Mutating an antibody Fv against an Arm DNA-binding domain-containing protein

The target was an Arm DNA-binding domain-containing protein, or possibly one domain of it: MIELSNRPTRAKRIVVVQLKDKKPEPFRTCPEIYLKYDKEKIGICLNALWNALAKDGCYENKKCKISYQNIEQLKTLVWE

The starting Fv, numbered sequentially along its heavy (H:) and light (L:) chains, was: VH: EVQLVESGGGLVQPGGSLRLSCAASGFTFSNNIMSWVRQAPGKGLEWVSVISDGGKTNYADSVKGRFTISRHNSKNTLYLQMNSLRAEDTAVYYCARGFSYPDVWGQGTTVTVSS VL: DIVMTQSPSFLSASVGDRVTITCRASQGNPDNDVAWYQQKPGKAPKLLIYAATHLDSGVPSRFSGSGSGTEFTLTISSLQPEDFATYYCQQPGSNLTATFGQGTKLEIK

This is the structural model for those sequences.
């Protein structure tokens, strides 16, 4: 049995960056991350990050965690 | 309530300079990426420049070296310093919030470069 | 630099028609970061669609976006009188620049 597998929502898609030892920070798109932080700070270049997020929706290295989120996922990311 | 209001447009001779301002209200200006986008008479939209909330900038090749984007966060104001103006810089200049997809736009200020 | 090419450049249609505008990118981005704008004469552009398919807040549901890779479409399911305008597509590039399509003018037939 399958239900309708596509239930579209109007939730805005954003990307959340959490640098090591910092609070999660929202950006609207991956290019906008690199307008704030250099590649060295993030630990991955834009093209590679774009591809990782397009494939998996998330990316992690020793400097940061980055993932696509919507409004409902932001509610679940509130750790405190 | 979210508003962007451009000013500083006018008529200027080729080789001249002009400084555009954009007053922002209704949102936290200091946390937002800001852009300038222009539109020549009867033509399409052309992205000009971006400045991030951290002060990082970039420019379209057509204006690199001649235009400087800047911001004054405590005054909620975005600037575009335009030097060495050319006839092809004639356009309506829009201030916009964002880069990848500007989501709030001002009504524009007109720059005419003519001898 | 990325080139965004819209087709058609001009479109004549009647109220109630279904309208489709196409945007082709010389190079796409991996997550389809394409936006659509509406601009009426003498007015600033207004964001309609972002991330290829997401309606901006307050945009009527008759507008929809689709596509992936290098080809994207904006569709108006039943054209209204207020929809006669010029439409632009746009995406960012990996070099942190942005590019707009040349525009599609939608006129009353």
């Amino acid at each position: 049995m399958i239900e309708l597998s596509n239930r579209p929502t109007r939730a805005k898609r954003i990307v959340v960056v959490q640098l090591k030892d910092k609070k999660p920070e929202p950006f609207r798109t991956c290019p906008e991350i690199y307008l704030k932080y250099d590649k060295e700070k993030i630990g991955i270049c834009l093209n590679a990050l774009w591809n990782a997020l397009a494939k998996d929706g998330c990316y992690e290295n020793k400097k940061c965690k980055i993932s696509y989120q919507n409004i409902e996922q932001l509610k679940t990311l509130v750790w405190e | 309530e979210v508003q962007l209001v451009e000013s500083g447009g006018g008529l200027v001779q080729p080789g001249g300079s002009l400084r555009l301002s954009c007053a922002a209200s209704g949102f936290t200006f200091s946390n937002n990426i800001m852009s300038w986008v222009r539109q020549a008479p009867g033509k399409g939209l052309e992205w000009v420049s971006v400045i991030s909330d951290g002060g990082k900038t970039n420019y379209a090749d057509s204006v690199k070296g001649r235009f400087t984007i800047s911001r004054h966060n405590s005054k909620n104001t975005l600037y575009l310093q335009m030097n060495s103006l050319r006839a092809e810089d004639t356009a309506v200049y829009y201030c916009a919030r964002g880069f990848s997809y500007p989501d709030v736009w001002g009504q524009g200020t007109t720059v005419t470069v003519s001898s | 630099d990325i080139v965004m090419t819209q087709s058609p450049s001009f479109l004549s249609a009647s109220v109630g028609d279904r309208v489709t505008i196409t945007c082709r990118a010389s190079q796409g981005n991996p997550d389809n970061d394409v936006a659509w704008y509406q601009q009426k004469p003498g007015k600033a552009p207004k964001l309609l669609i972002y991330a290829a398919t997401h309606l901006d807040s307050g945009v009527p549901s008759r507008f929809s976006g689709s596509g992936s890779g290098t080809e994207f479409t904006l569709t108006i399911s039943s054209l209204q009188p207020e929809d006669f305008a010029t439409y632009y597509c746009q995406q960012p590039g990996s070099n942190l620049t942005a590019t707009f399509g040349q525009g599609t003018k939608l006129e009353i037939k």

Nothing was measured in a lab, so every structure and every effect described here is a computed prediction.

The first step made the mutations H:N31->E and H:G54->V, in CDR-H1 and CDR-H2. Neither old residue had a steady contact with the target. Together they were predicted to strengthen binding, and the variant became the running best. H:V54 and nearby H:K56 now packed on target K36, while H:E31 made no lasting contact. Valine may have offered a surface for the lysine's hydrocarbon stem, though neither mutation was tested alone.

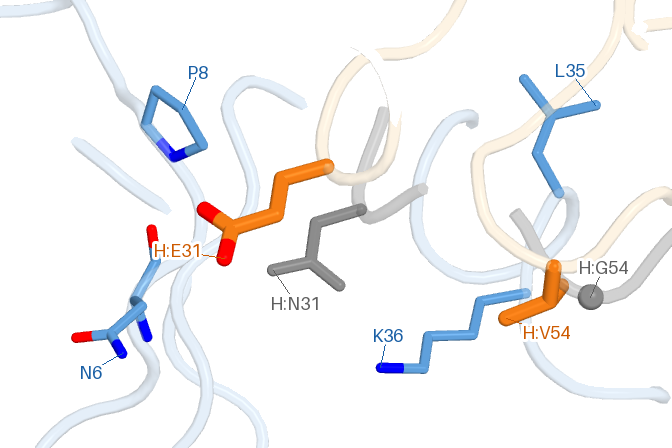
H:G54->V and H:N31->E, with old side chains in gray, new ones in orange, and target N6, P8, L35 and K36 in blue. Only one of the repeated predictions is pictured each time, with dashes for its possible hydrogen bonds; some don't hold up in repeat predictions, and the text doesn't count them.

Step two combined the reversions H:E31->N and H:V54->G with H:I33->V and H:S100->G. H:V54 had rested on target K36 and H:I33 on E32, while H:S100, in CDR-H3, hydrogen-bonded to T29 and E32. Placed in the running best, the set seemed unfavorable to predicted binding. The K36 packing vanished, H:V33 only grazed the target, and H:G100 kept just a backbone bond to E32. Trimming several side chains probably left the interface too loosely filled.

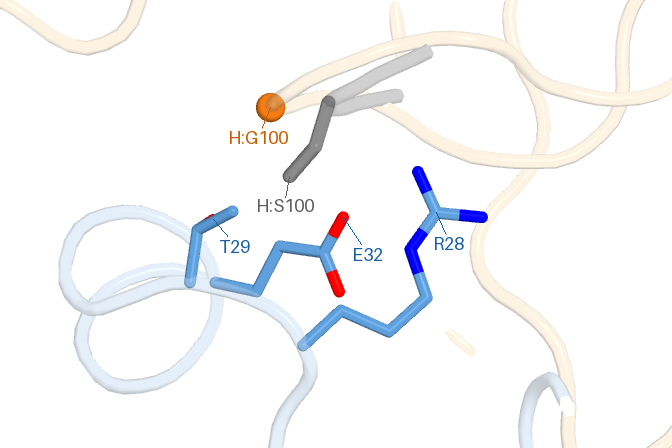
H:S100->G beside target R28, T29 and E32.

Step three paired H:D103->G with L:L96->W. The aspartate had formed a salt bridge with target R28, and the leucine, in CDR-L3, lay against P31 and Y34. Relative to the running best, computed binding deteriorated sharply. The variant could not be placed reliably on the target. Tryptophan may have been too bulky, or glycine may have loosened CDR-H3.

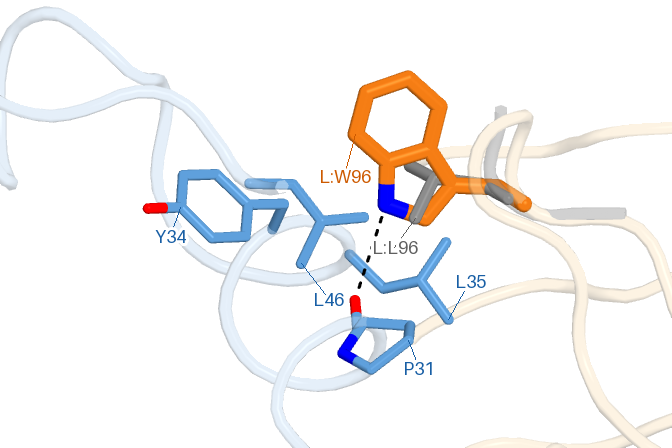
L:L96->W with target P31, Y34, L35 and L46.

Step four tried H:K56->D, H:R97->Y, H:F99->R and L:P30->K. H:K56 had formed a salt bridge with target D38, H:F99 covered L35, and L:P30 sat against W50, A54 and Y68; H:R97 had no steady partner. For this variant, predicted affinity declined steeply, and no dependable binding arrangement emerged. An acid facing D38, plus new charges at two hydrophobic patches, was plausibly too much mismatch.

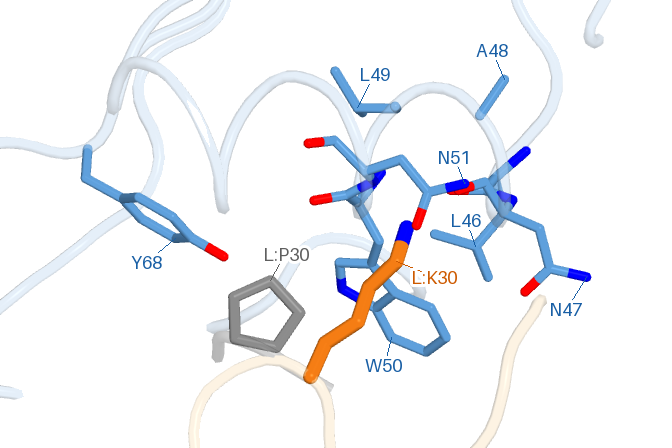
L:P30->K, laid onto the earlier design's pose, near target W50, N51 and Y68.

Step five made L:H54->T and L:D56->E in CDR-L2, with L:P92->N and L:S94->P in CDR-L3. L:H54 had leaned on target K12, L:D56 was unengaged, L:P92 brushed P31, and L:S94 lay on W50. The mutations strengthened modelled binding and were carried forward. L:T54 hydrogen-bonded to the backbone of target A11, L:N92 settled onto P31, and L:P94 stayed on W50, although H:D103 lost its bridge to R28. Proline rings often sit well on aromatic faces, which may have contributed.

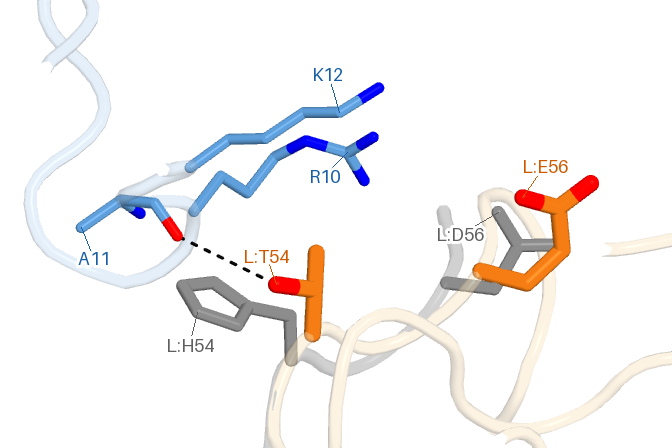
L:H54->T and L:D56->E beside target R10, A11 and K12.

Step six introduced H:K56->G and L:P94->D. Besides pairing with target D38, the lysine had bonded to the Y34 backbone and lain along L35 and K36; the proline rested on W50. In the running best, the pair appeared unfavorable to predicted binding. H:G56 scarcely reached L35, while L:D94 still met W50. Losing the lysine's many roles was a likely cost, as was putting an acid against tryptophan.

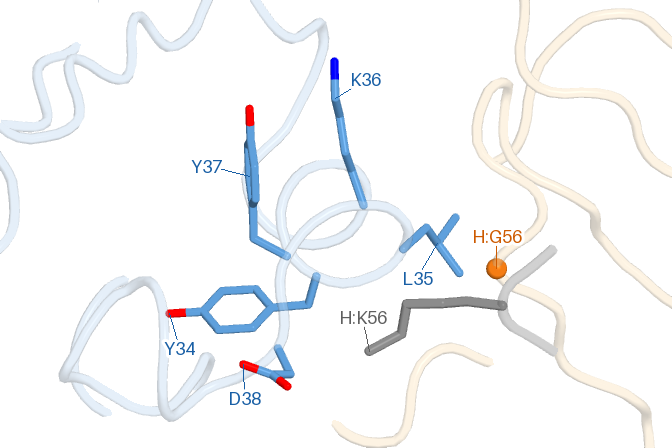
H:K56->G alongside target Y34 through D38.

Step seven brought H:Y101->K, L:D33->G, L:Y50->S and L:G93->Y. H:Y101 had packed against target R28, L:D33 grazed T29, and L:G93 skimmed P31, L46 and W50; the framework residue L:Y50 had no stable contact. Compared with the running best, predicted binding deteriorated. The Fv shifted, H:K101 and L:Y93 made only glancing contacts, and H:R97 came close to R28. Positive charges gathering near that arginine may have caused repulsion.

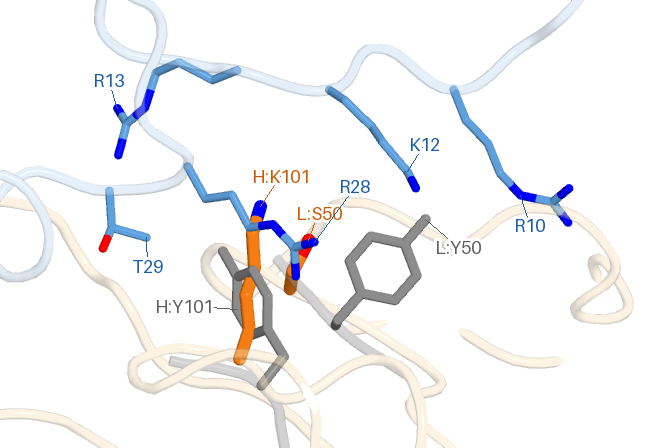
H:Y101->K and L:Y50->S with target R10, K12, R13, R28 and T29.

Step eight made H:K56->L and H:F99->P. Both old residues had pressed on target L35, and the lysine also paired with D38. The variant's computed affinity declined greatly, leaving no trustworthy pose to inspect. Leucine could not supply the salt bridge, and proline probably both uncovered L35 and distorted CDR-H3.

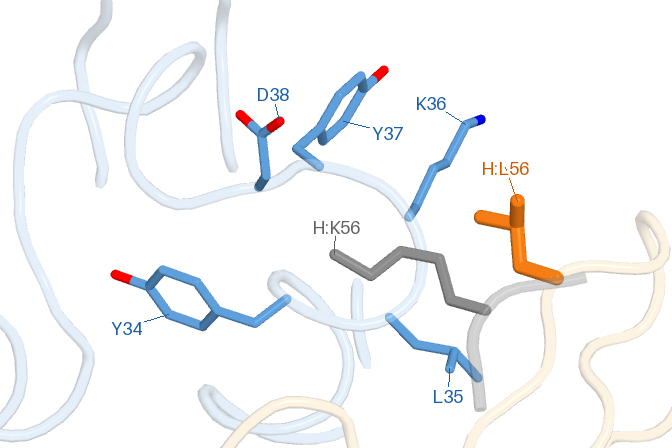
H:K56->L near target Y34, L35, K36 and D38.

Step nine tested H:Y101->T and L:P94->E, replacing rings that had lain on target R28 and W50, respectively. The pair was predicted to weaken binding. H:T101 still touched R28, but L:E94 only brushed L46, N47 and W50. A flexible, charged glutamate was presumably a poorer partner for tryptophan, and threonine may not have fully replaced tyrosine's broad face.

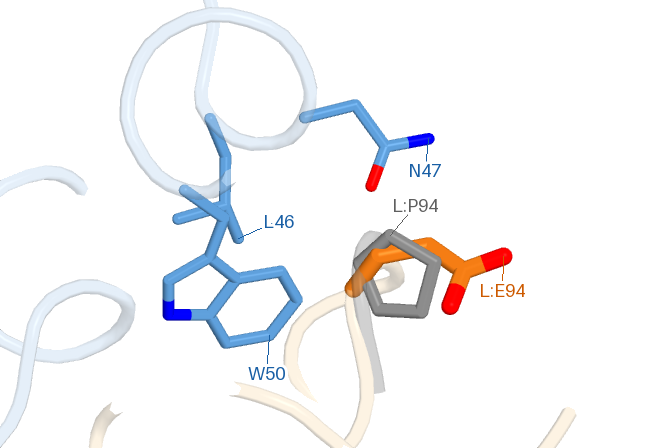
L:P94->E beside target L46, N47 and W50.

Step ten combined H:I33->V, H:Y101->E, L:D33->L and L:S57->T. H:I33 had contacted target E32 and L35, H:Y101 lay on R28, L:D33 just reached T29, and L:S57 had no regular partner. Added to the running best, they seemed unfavorable to modelled binding. Yet H:E101 formed a salt bridge with R28, H:D103 gained one with R10, and L:L33 packed on T29. The contacts did not clearly explain the result, though the shorter H:V33 lost most of its packing.

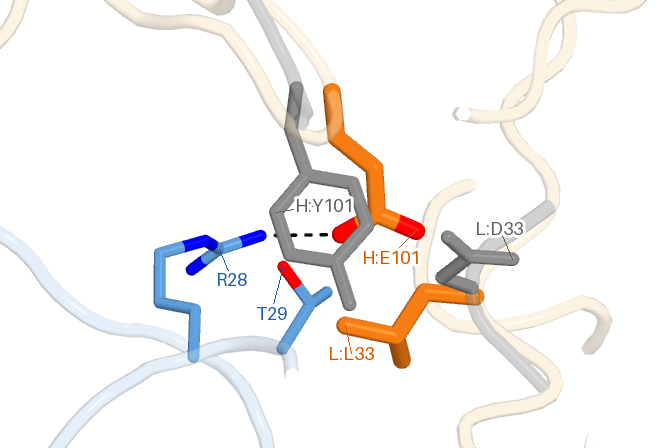
H:Y101->E and L:D33->L with target R28 and T29.

Step eleven made H:D53->E in CDR-H2 and H:P102->F in CDR-H3, where neither residue had steadily touched the target. Relative to the running best, predicted binding improved, and both mutations were kept. H:E53 formed a salt bridge with target R7, likely thanks to glutamate's extra reach. H:F102 made no steady contact, but H:S100 gained packing on R28 and H:Y101 a hydrogen bond to it, so the phenylalanine may have helped by reshaping the loop.

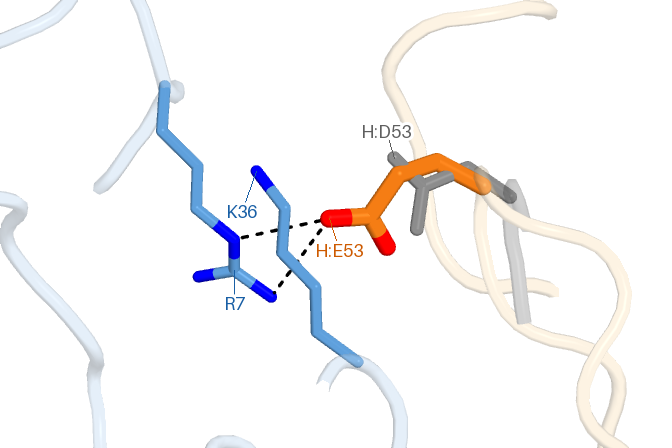
H:D53->E near target R7 and K36.

Step twelve tried L:V34->L in CDR-L1 and L:N95->S in CDR-L3, both at positions without lasting target contacts. For this variant, predicted affinity held steady, and the running best stayed as it was. The new side chains did not engage the target either, which probably explained why these mild swaps mattered so little.

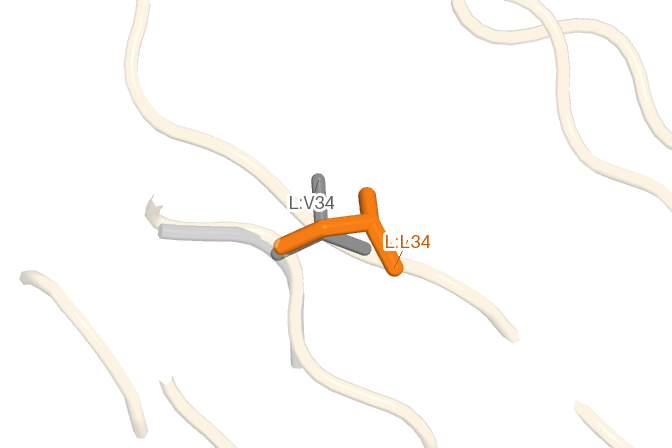
L:V34->L, with no target residue close enough to draw.

Step thirteen introduced L:E56->Y and L:P94->Y. By now L:E56 had a salt bridge with target R10, and L:P94 still rested on W50. The mutations weakened computed binding. L:Y56 lost the bridge, and although L:Y94 reached both N47 and W50, CDR-L1 gave up some packing on target L53 and Y68. The missing charge and crowding around W50 were both plausible causes.

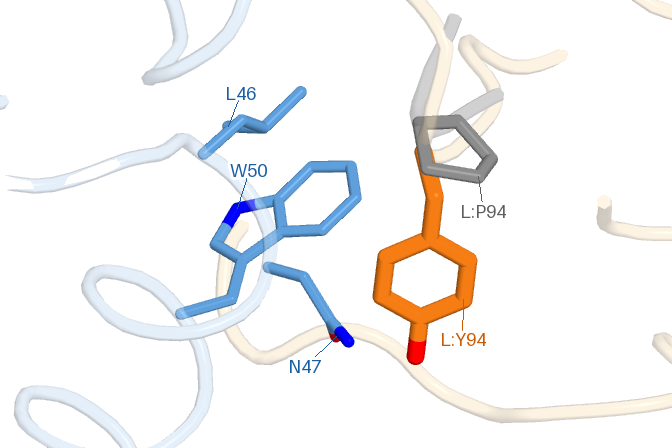
L:P94->Y with target L46, N47 and W50.

Step fourteen paired L:G93->T with L:L96->N. The glycine had lightly touched target P31, L46 and W50, and the leucine nestled against P31 and Y34. In the running best, the pair seemed highly unfavorable to predicted binding. L:N96 kept P31 but lost Y34, L:T93 added little, and L:P30 slipped off target L53 and Y68. A polar amide probably suited the leucine's hydrophobic site poorly.

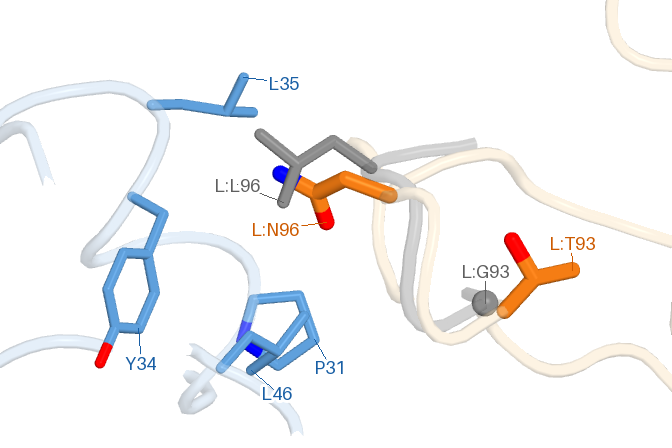
L:L96->N and L:G93->T near target P31, Y34, L35 and L46.

Step fifteen made H:V50->R, H:V54->T, H:D103->Q and L:N92->T. The valines had packed on target L35 and K36, respectively, H:D103 had a salt bridge with R10, and L:N92 lay on P31. Against the running best, modelled binding deteriorated severely. H:R50 and L:T92 kept their partners, H:T54 traded K36 for a bond to the L35 backbone, and H:Q103 lost R10. Placing a charge against L35 while removing a salt bridge may have done much of the damage.

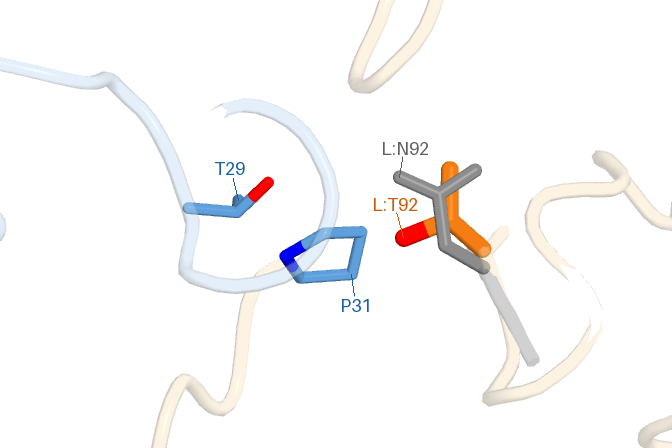
L:N92->T beside target T29 and P31.

Step sixteen removed two hydroxyls with H:S100->A and L:Y50->F. The serine had hydrogen-bonded to target T29 and E32, and the tyrosine by now to the R10 backbone. The variant's predicted affinity held about level, and it was not adopted. Those side-chain bonds disappeared, but H:A100 retained its packing on R28 and its backbone bond to E32. The hydroxyls apparently added little, perhaps because bonding to water served them nearly as well.

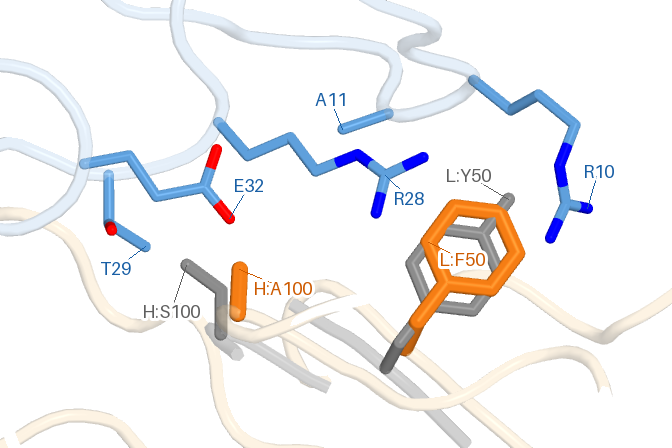
H:S100->A and L:Y50->F with target R10, A11, R28, T29 and E32.

Step seventeen combined L:Y50->A with L:G93->T, replacing the tyrosine bonded to target R10 and the glycine skirting P31, L46 and W50. These mutations were predicted to weaken binding. L:A50 had no steady contact, L:T93 remained marginal, and packing on target R28 and Y68 thinned. Either the lost ring or the added threonine could have been responsible. The drop was smaller than in step fourteen, which shared L:G93->T, suggesting that L:L96->N had been costly there.

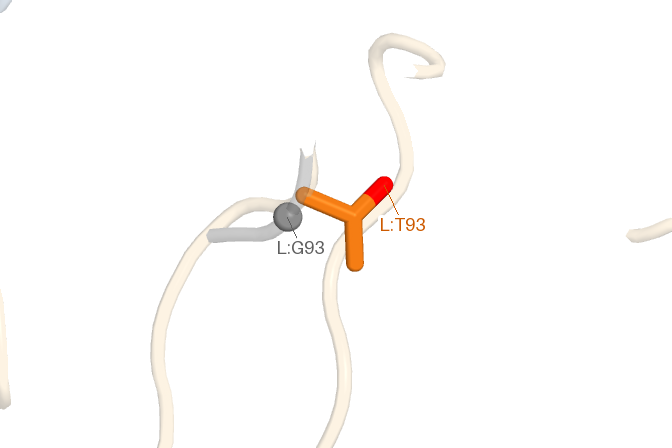
L:G93->T, with no target residue near enough to be shown.

Step eighteen tried H:G98->N and H:S100->W. The glycine had only grazed target R28, while the serine sat among R28, T29 and E32. Placed in the running best, the pair appeared unfavorable to computed binding. H:N98 made no lasting contact, and H:W100 lay on R28 and E32 without the serine's hydrogen bonds, including the backbone bond that alanine had preserved. H:Y101 also lost its packing on R28, so the added bulk probably displaced the loop.

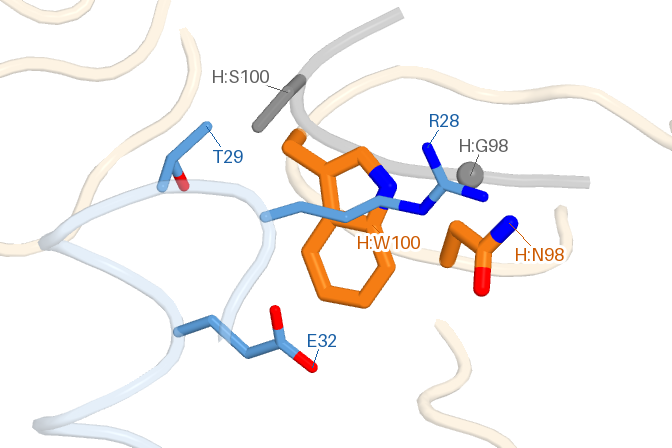
H:S100->W and H:G98->N beside target R28, T29 and E32.

The best design overall carried the mutations of steps one, five and eleven, and was predicted to bind far better than the start, with a confidently modelled interface: VH: EVQLVESGGGLVQPGGSLRLSCAASGFTFSENIMSWVRQAPGKGLEWVSVISEVGKTNYADSVKGRFTISRHNSKNTLYLQMNSLRAEDTAVYYCARGFSYFDVWGQGTTVTVSS VL: DIVMTQSPSFLSASVGDRVTITCRASQGNPDNDVAWYQQKPGKAPKLLIYAATTLESGVPSRFSGSGSGTEFTLTISSLQPEDFATYYCQQNGPNLTATFGQGTKLEIK

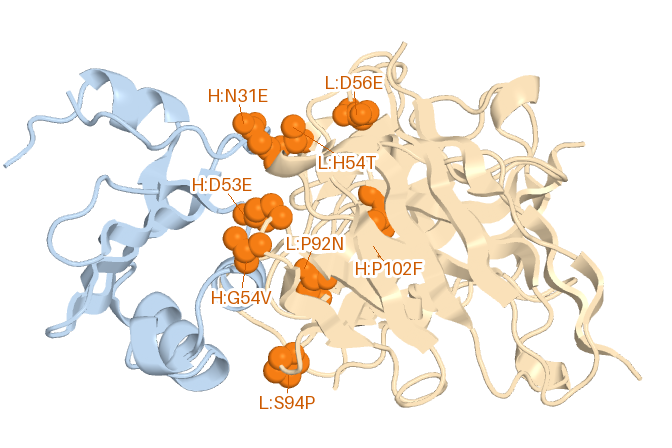
The whole final complex, with the target in pale blue, the binder in pale orange, and side chains that differ from the start as orange spheres.

The predictions favored snug, mostly nonpolar cover for the target's helical surface: H:I33, H:V50 and H:F99 on L35, H:V54 on K36, L:L96 on P31 and Y34, and the prolines L:P30 and L:P94 on W50. Beside them, L:D31, which was never varied, hydrogen-bonded to target W50 and Y68. In CDR-H3, they favored a small serine or alanine at H:100, with its backbone bonded to target E32, and tyrosine at H:101 against R28.

Around that core, the predictions favored complementary charges, with H:E53 facing target R7, H:D103 and L:E56 facing R10, and H:K56 facing D38. They disfavored new charges against target L35 or W50, a bulky or polar replacement for L:L96, extra bulk at H:100 or L:93, and loss of the lysine at H:56. Since every step changed several residues, these preferences remain inferences from combinations.